Mutating a minibinder against UPF0235 protein TSACC_23221

The target is the bacterial UPF0235 protein TSACC_23221.

Target sequence: MSWLRESSQGCVIAVHAAPRASKDAIAGTHGDALKVRLNAPPVDGKANDRLLKFLAEKLGVPSAALSLLRGQSSREKQVLVSGLAAAEIRARLLAE

Starting binder sequence: DDYGETPEDKIYKYAKKNGPKRARRVFKVLHRHFRIEDRIDNRVDRLRNKRLKDRLDDRLDRIDDRLAKRWAKARKLL

This is the structural model for those sequences.
Amino acid sequence: MSWLRESSQGCVIAVHAAPRASKDAIAGTHGDALKVRLNAPPVDGKANDRLLKFLAEKLGVPSAALSLLRGQSSREKQVLVSGLAAAEIRARLLAE
Amino acid sequence: DDYGETPEDKIYKYAKKNGPKRARRVFKVLHRHFRIEDRIDNRVDRLRNKRLKDRLDDRLDRIDDRLAKRWAKARKLL
């Protein structure tokens, strides 16, 4: 479980984003990152907005609890989650 | 509900109906490639051999980046 770490501001999810998918989905891992498929174009921040919305829905938190720390223009992203413990994040993102 | 048209599907339908002949041909080819890539990526995601999965994902990412550049260039024809 290398894609999730704790920090002083909350938990950080390492994400490998795969845009232009037919559906939003968590698709296992890629390297040490959580692979997330997104029904969004890869440009103009649309994939980033879709990613945060999708993860917030999966985690059951408002979008404001999530922010993009790194990777605005990269497939490799880091997403900060406020207000949830690491165990809760794992349980909710790995649930089928 | 979440299974539906991709942004590339929407642009292809627009180009097919409204685009000049050259644009229609280019978008037809690119659209086919994106649909094939999506199917392969879904199969790759189900692989249990992580090393193979990661290697194939990296290759698909490189192909996707090339297709995205061709797509962006092709949009200028519309």
């Amino acid at each position: 479980m290398s894609w999730l770490r704790e920090s002083s501001q909350g938990c950080v999810i390492a994400v490998h984003a795969a845009p232009r998918a037919s559906k939003d989905a968590i698709a296992g891992t890629h390297g040490d990152a959580l692979k997330v498929r997104l029904n969004a174009p890869p440009v103009d921040g649309k994939a980033n907005d879709r990613l945060l919305k999708f993860l917030a829905e999966k985690l059951g938190v408002p979008s404001a609890a999530l922010s993009l720390l790194r990777g605005q223009s990269s497939r490799e992203k880091q997403v900060l989650v406020s207000g949830l413990a690491a165990a809760e994040i794992r349980a909710r993102l790995l649930a089928e | 509900d979440d299974y539906g048209e991709t942004p590339e599907d929407k642009i292809y339908k627009y180009a097919k109906k409204n685009g000049p002949k050259r644009a229609r041909r280019v978008f037809k080819v690119l659209h086919r490639h994106f649909r094939i890539e999506d199917r392969i990526d879904n199969r790759v995601d189900r692989l249990r051999n992580k090393r193979l999965k990661d290697r194939l994902d990296d290759r698909l990412d490189r192909i996707d980046d090339r297709l995205a550049k061709r797509w962006a260039k092709a949009r200028k024809l519309l």

All structures and binding outcomes described here are computed predictions, and none has been measured.

The first mutant is Gly19Ala/Asp54Asn. Binder Gly19 lies in a loop with no lasting target contact, while Asp54, in helix 3, rests against target His30 and hydrogen-bonds to the backbone of target Gly31. The predicted hold on the target is neither tighter nor looser, so the starting design remains the running best. Asn54 keeps the aspartate's contacts and Ala19 gains none, although binder Lys50 loses its hydrogen bonds to target Thr29 and Gly31. A neutral amide appears able to stand in for the charge at position 54.

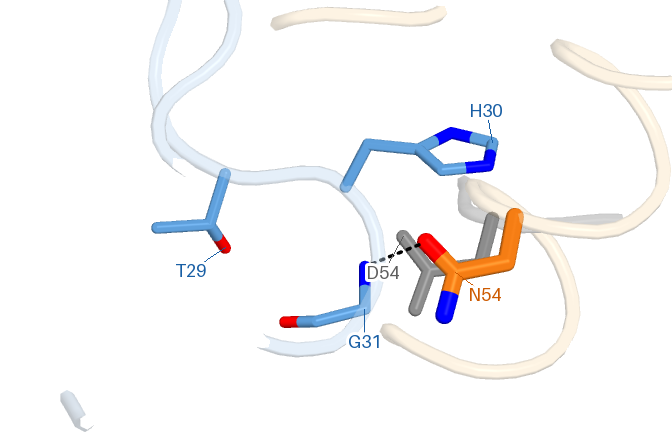
Asp54Asn beside target Thr29, His30 and Gly31, with the old side chain gray, the new one orange and the target residues blue. Dashes in these pictures mark polar contacts in a single prediction; some don't hold up in repeat predictions, and the text doesn't count them.

Asp2Ser/Asp58Phe changes a loop residue that grazes target Lys23 and a helix 3 residue that hydrogen-bonds to target His30. In the model, the pair hurts binding greatly and is dropped. The mutant cannot be placed reliably on the target, so its contacts are unknown. Phenylalanine cannot make the aspartate's hydrogen bond, a plausible cause, but the mutations are not tested separately.

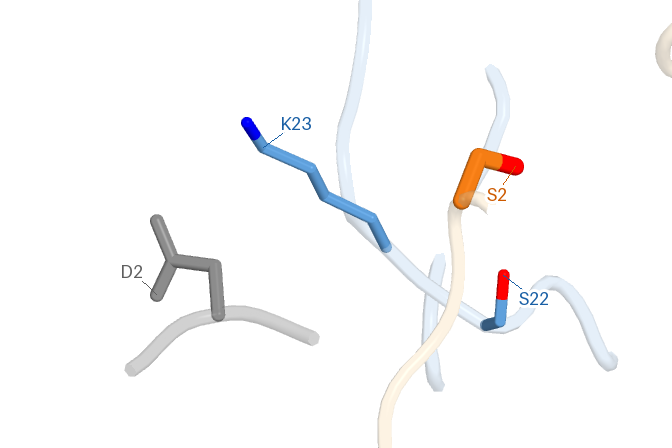
Asp2Ser near target Ser22 and Lys23, with the mutant laid onto the earlier design's pose.

Asp58Asn/Asp61Asn turns two helix 3 acids into amides. Binder Asp58 hydrogen-bonds to target His30; Asp61 hydrogen-bonds to target His16 and holds target Arg75 through packing, a backbone hydrogen bond and a salt bridge. This mutant is expected to bind far less tightly than the running best. No dependable complex emerges. Since asparagine nearly preserves the shape of aspartate, the likely loss is negative charge at one or both positions.

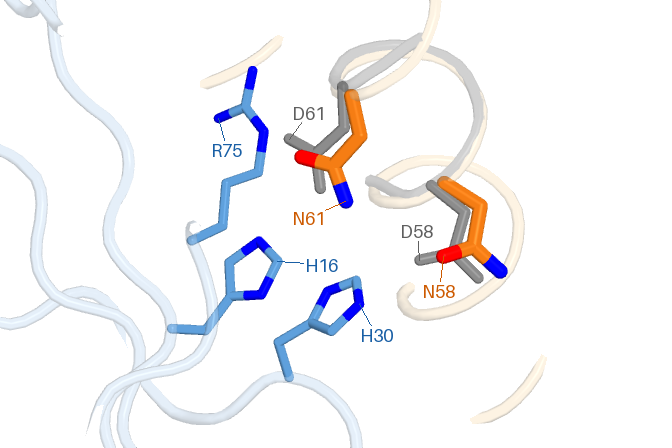
Asp58Asn/Asp61Asn superimposed on the earlier design's pose, with target His16, His30 and Arg75.

Asp2Asn/Asp54Ala revisits binder Asp2, at the fringe of target Lys23, and Asp54, which meets target His30 and Gly31. The modelled hold is looser, and the binder's placement becomes uncertain. Alanine lacks the polar group that aspartate and the tolerated asparagine both offer the target backbone. That may explain the result, though a contribution from position 2 cannot be excluded.

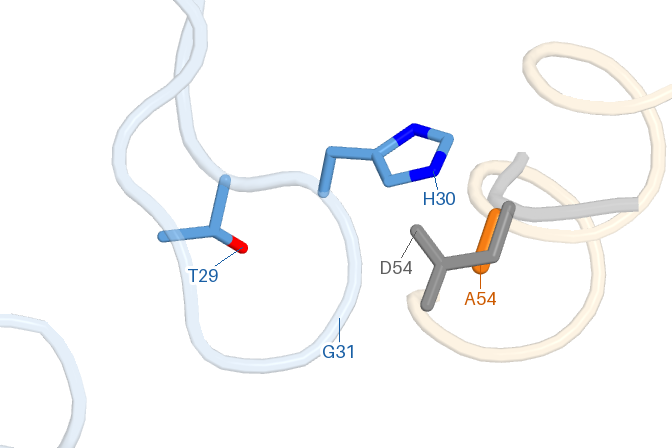
Asp54Ala with target Thr29, His30 and Gly31.

Asp45His alters a helix 2 residue that lies against target Ala27 and forms salt bridges with target Lys35 and Arg37. The mutation hurts predicted binding, and the model settles on no trustworthy arrangement. Histidine is bulkier and mostly uncharged, so it is probably a poor partner for these positive side chains.

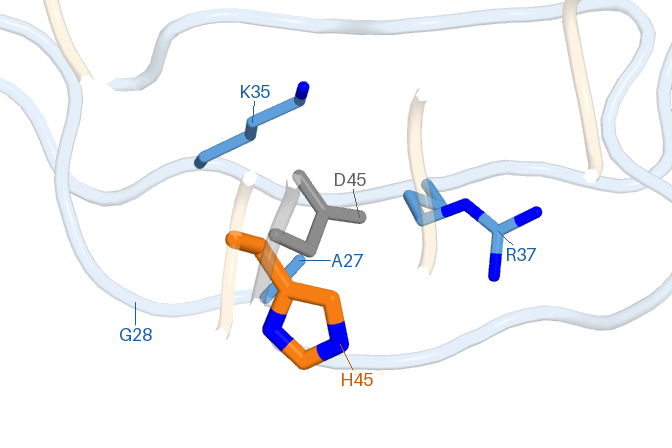
Asp45His with target Ala27, Gly28, Lys35 and Arg37.

Glu5Ile/Asp61Gly replaces a loop glutamate that brushes target Asn39 and the aspartate that engages target His16 and Arg75. The mutant is predicted to bind less tightly than the running best. Its docking is too uncertain to read contacts from. Glycine removes the carboxylate and tends to destabilize a helix, either of which could matter, as could the isoleucine.

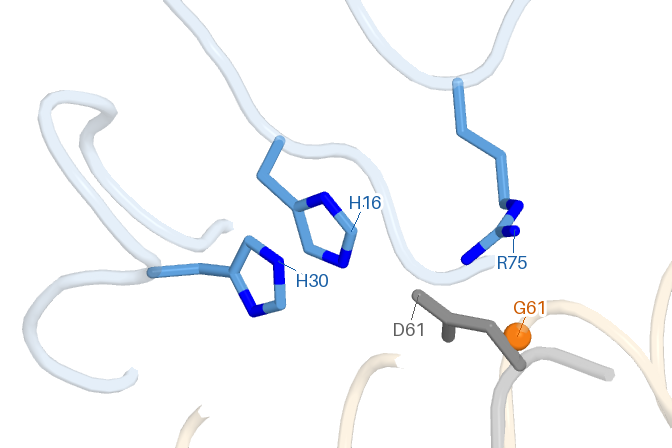
Asp61Gly with target His16, His30 and Arg75.

Next is Ile36Ala/Lys50Glu. Binder Ile36, in helix 2, has no persistent target contact, and Lys50, in helix 3, hydrogen-bonds to target Thr29 and the backbone of target Gly31. The computed hold is looser, with no well-defined binding mode. The first mutant loses those same hydrogen bonds at no apparent cost, so their loss alone is a weak explanation. The charge reversal, or poorer packing within the binder at position 36, may be responsible.

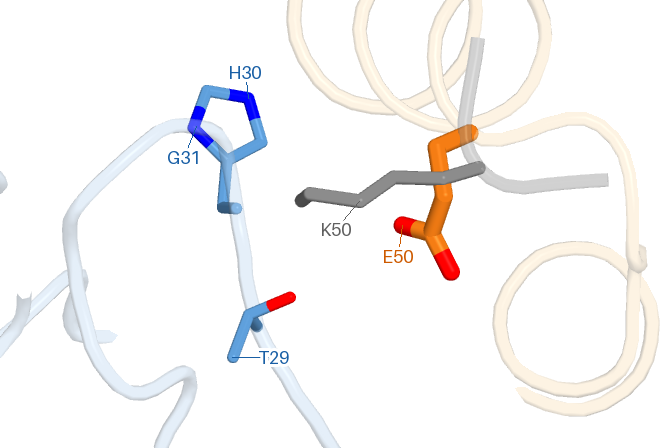
Lys50Glu with target Thr29, His30 and Gly31.

Phe34Leu/Asp61Phe swaps out a helix 2 ring that leans on target Arg20, together with the acid facing target His16 and Arg75. The combination badly hurts modelled binding and yields no reliable complex. Asparagine, glycine and phenylalanine at binder position 61 have now all appeared in weaker predictions. This fits a need for negative charge there, although each comes with a second mutation.

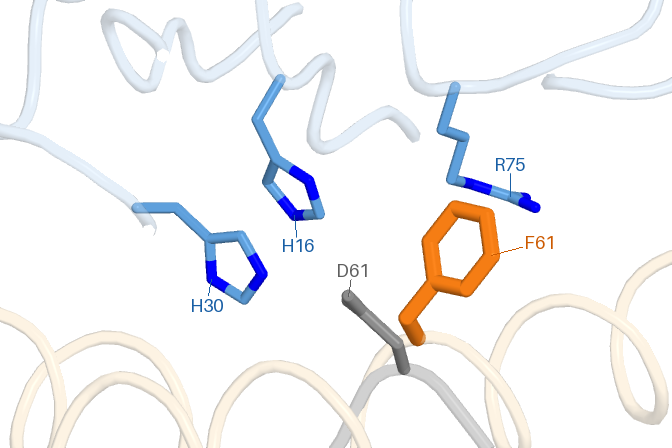
Asp61Phe with target His16, His30 and Arg75.

Asp65Gly acts alone on a helix 3 residue salt-bridged to target Arg75. The mutant is expected to bind far less tightly than the running best, and its position on the target is unresolved. Here the effect belongs to a single position. The missing charge pair is a likely cause, possibly compounded by glycine making the helix more flexible.

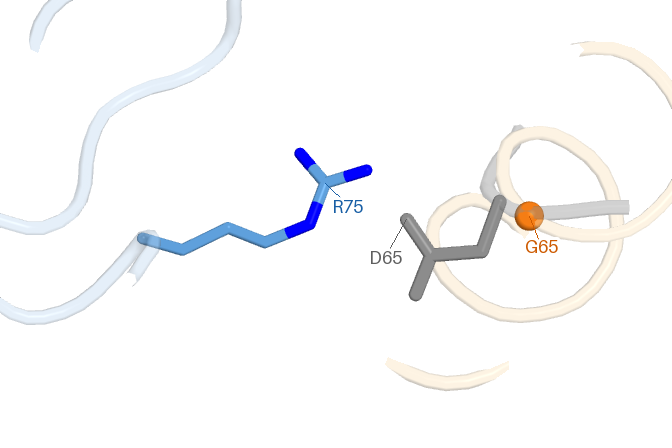
Asp65Gly and target Arg75, with the mutant overlaid on the earlier design's pose.

Asp45Gln returns to the helix 2 acid that pairs with target Lys35 and Arg37 beside target Ala27. The predicted hold is looser, and no clear docking results. Glutamine can still form hydrogen bonds, which suggests that polarity without charge is not enough here.

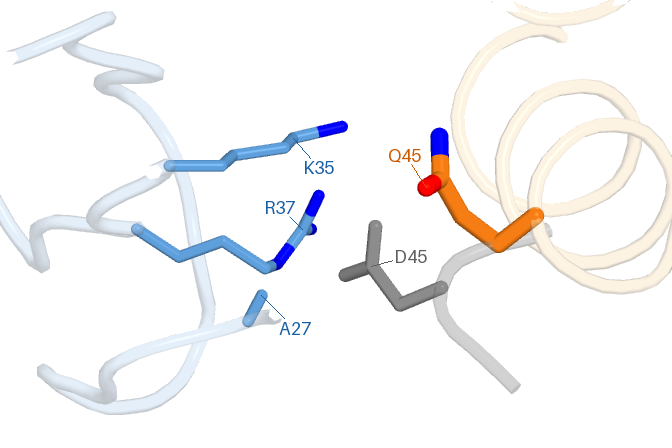
Asp45Gln with target Ala27, Lys35 and Arg37.

Glu5Gly removes the loop side chain that lightly touches target Asn39. It neither helps nor hurts computed binding and is not carried forward. Gly5 keeps that faint contact. Elsewhere, binder Asp57 stops packing against target His30, and binder Asp61 loses its backbone hydrogen bond to target Arg75. The glutamate seems dispensable, which points toward position 61 in the earlier Glu5Ile/Asp61Gly result, though isoleucine need not behave like glycine.

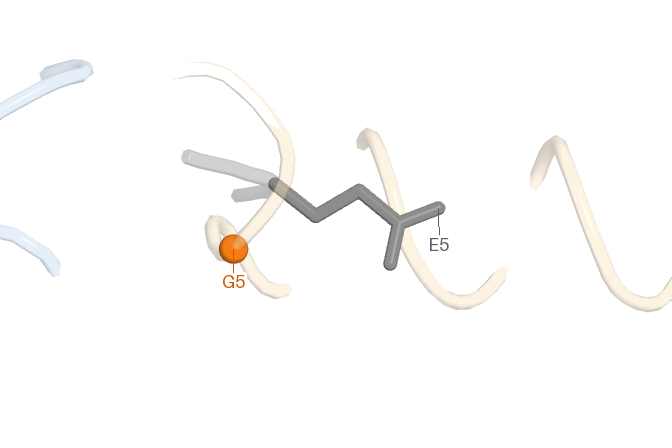
Glu5Gly, with no target residue near enough to be drawn.

Asp45Val puts a branched, nonpolar side chain in place of the acid that contacts target Ala27, Lys35 and Arg37. The model has this mutant binding less tightly than the running best and cannot place it with confidence. Histidine, glutamine and valine differ in size and polarity but all lack a negative charge, so the lost salt bridges are the simplest shared explanation.

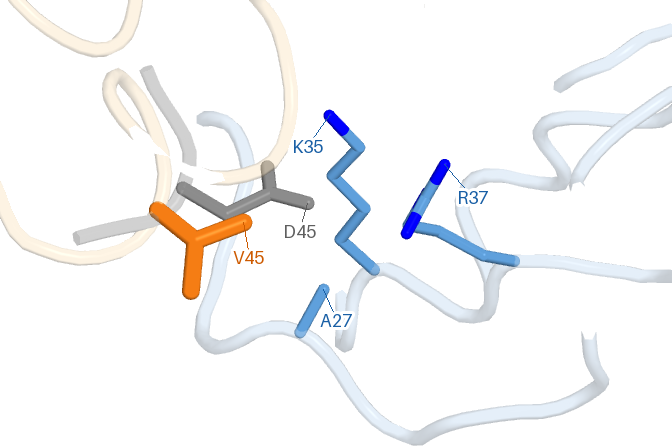
Asp45Val with target Ala27, Lys35 and Arg37.

Pro7Trp changes a helix 1 residue that sits against target Ala40 and Pro41. The predicted hold is tighter, and this mutant becomes the running best. Trp7 spreads across target Asn39, Ala40, Pro41 and Pro42, hydrogen-bonding to the Ala40 backbone and, through its own backbone, to Asn39. Binder Asp38 also gains packing with target Ala21, while binder Asp57 loses it with target His30. The broad indole probably suits this loop because alanine and proline offer nonpolar surfaces for it to cover.

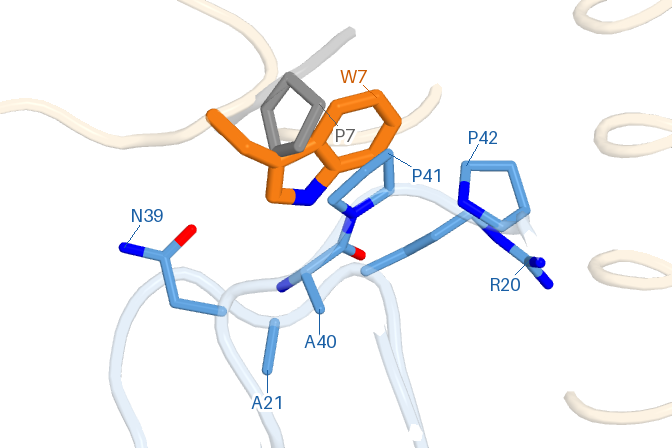
Pro7Trp with target Arg20, Ala21 and the stretch from Asn39 to Pro42.

Asp57Arg, made on the Trp7 design, reverses the charge of a helix 3 residue that packs and forms a salt bridge with target Lys35. It hurts predicted binding and is set aside. Arg57 hydrogen-bonds to the backbones of target Ala27 and Thr29 and lies against target His30 and Lys35, but brings its positive charge close to that lysine. Binder Asp45 loses its packing with target Ala27, and binder Lys53 its hydrogen bond to target Thr29. Trading attraction for repulsion seems to outweigh the added contacts.

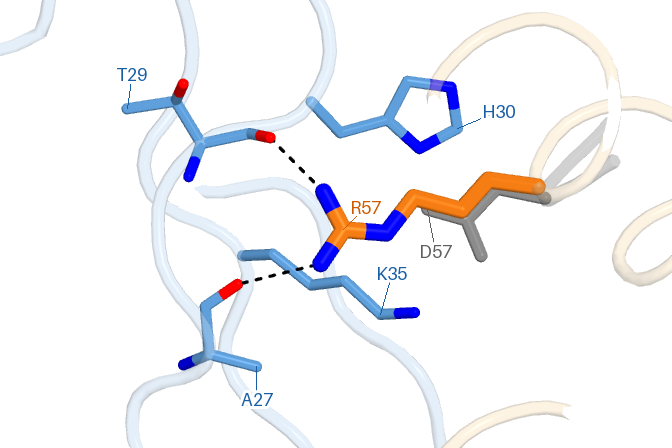
Asp57Arg with target Ala27, Thr29, His30 and Lys35.

Glu8Ala/Glu37Asp shortens acids in helix 1 and helix 2. Both only skim target Arg20 in the running best, although Glu8 forms a salt bridge with it in the starting design. The mutant is expected to bind far less tightly than the running best, and no credible complex is found. Such faint contacts do not explain so large an effect, and neither mutation can be singled out.

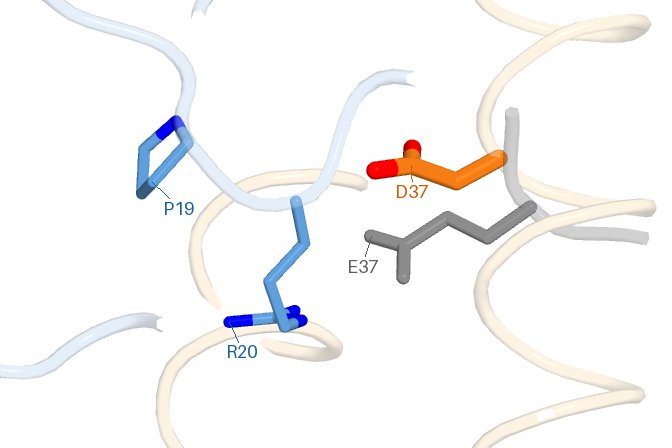
Glu37Asp with target Pro19 and Arg20.

Thr6Ser/Ala72Leu changes a loop residue resting on target Ser22 and a helix 3 residue without a stable target contact. The modelled hold is tighter, so both mutations join Trp7 in the running best. Ser6 still lies against target Ser22, and Leu72 just reaches target Pro42. These small differences leave the gain largely unexplained and the credit unassigned.

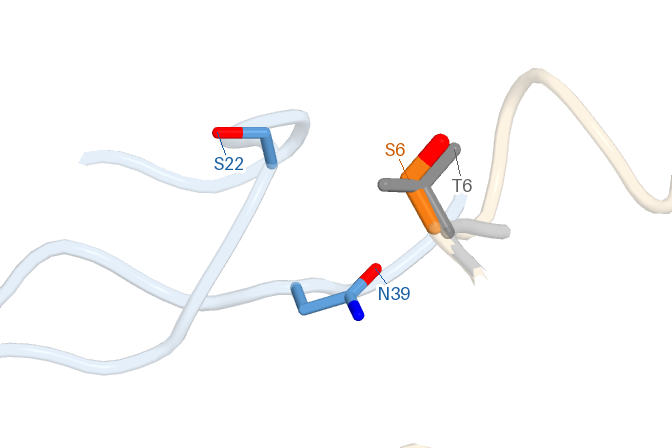
Thr6Ser with target Ser22 and Asn39.

Glu8Tyr replaces the helix 1 glutamate, now in only glancing contact with target Arg20 and Ala21. It helps predicted binding and is kept in the running best. Tyr8 packs against target Ser22, so the ring may offer a better surface than a loosely engaged acid. Negative charge at binder position 8 is evidently unnecessary in this design, which cautions against blaming the Glu8Ala/Glu37Asp result on charge alone.

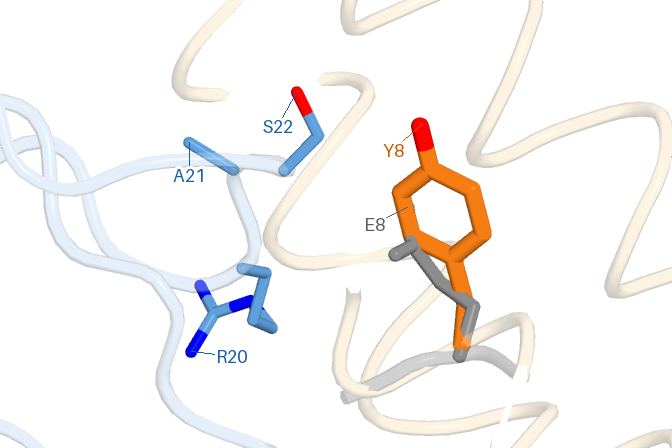
Glu8Tyr with target Arg20, Ala21 and Ser22.

Trp7Pro restores the original residue at binder position 7. In the running best, Trp7 covers target Arg20, Ala40, Pro41 and Pro42, with hydrogen bonds to the Arg20 backbone and from its own backbone to target Asn39. The mutant is predicted to bind far less tightly than the running best, so tryptophan stays. Pro7 touches target Asn39, Ala40 and Pro41 but makes no hydrogen bond. Binder Ser6 and Tyr8 lose their packing with target Ser22, as does binder Asp45 with target Lys35. New contacts from binder Tyr8 to target Pro42 and binder Trp71 to target Val43 do not compensate. The tryptophan probably both grips the target and positions its own neighbors.

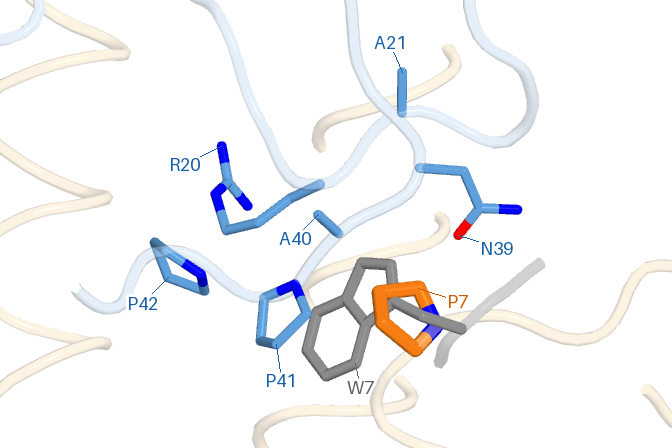
Trp7Pro with target Arg20, Ala21 and the stretch from Asn39 to Pro42.

The best design overall carries Thr6Ser/Pro7Trp/Glu8Tyr/Ala72Leu. It is predicted to bind far better than the starting design, and its interface is modelled with confidence.

Final binder sequence: DDYGESWYDKIYKYAKKNGPKRARRVFKVLHRHFRIEDRIDNRVDRLRNKRLKDRLDDRLDRIDDRLAKRWLKARKLL

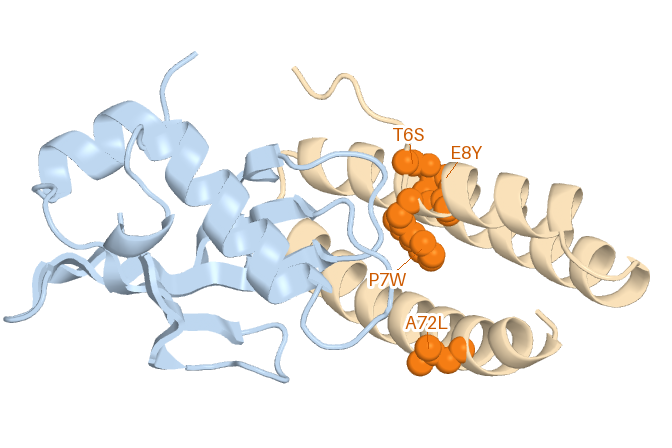
The whole final complex, with the target pale blue, the binder pale orange and the side chains that differ from the start as orange spheres.

The predictions favor a binder that meets this target's positive side chains with acids. In helix 2, Asp38, Asp41 and Asp45 engage the patch formed by target Lys35 and Arg37, joined by Asp57 from helix 3. Further along helix 3, Asp61, Asp64 and Asp65 gather around target Arg75, with Asp64 and Asp65 also reaching target Arg20. Single mutations support keeping binder Asp45, Asp57 and Asp65. The case for Asp61, and for Asp58 beside target His30, rests on paired mutations, while Asp38, Asp41 and Asp64 are untested. Binder position 54 appears to accept either aspartate or asparagine.

In helix 1, the predictions favor aromatic side chains: tryptophan at position 7 against target Arg20 and the Ala40 to Pro42 loop, and tyrosine at position 8 against target Ser22. Binder Ser6 and Leu72 are favored as a pair. The changes to avoid, on these predictions, are neutralizing Asp45, putting glycine at position 65, placing a positive charge at position 57 next to target Lys35, and returning position 7 to proline.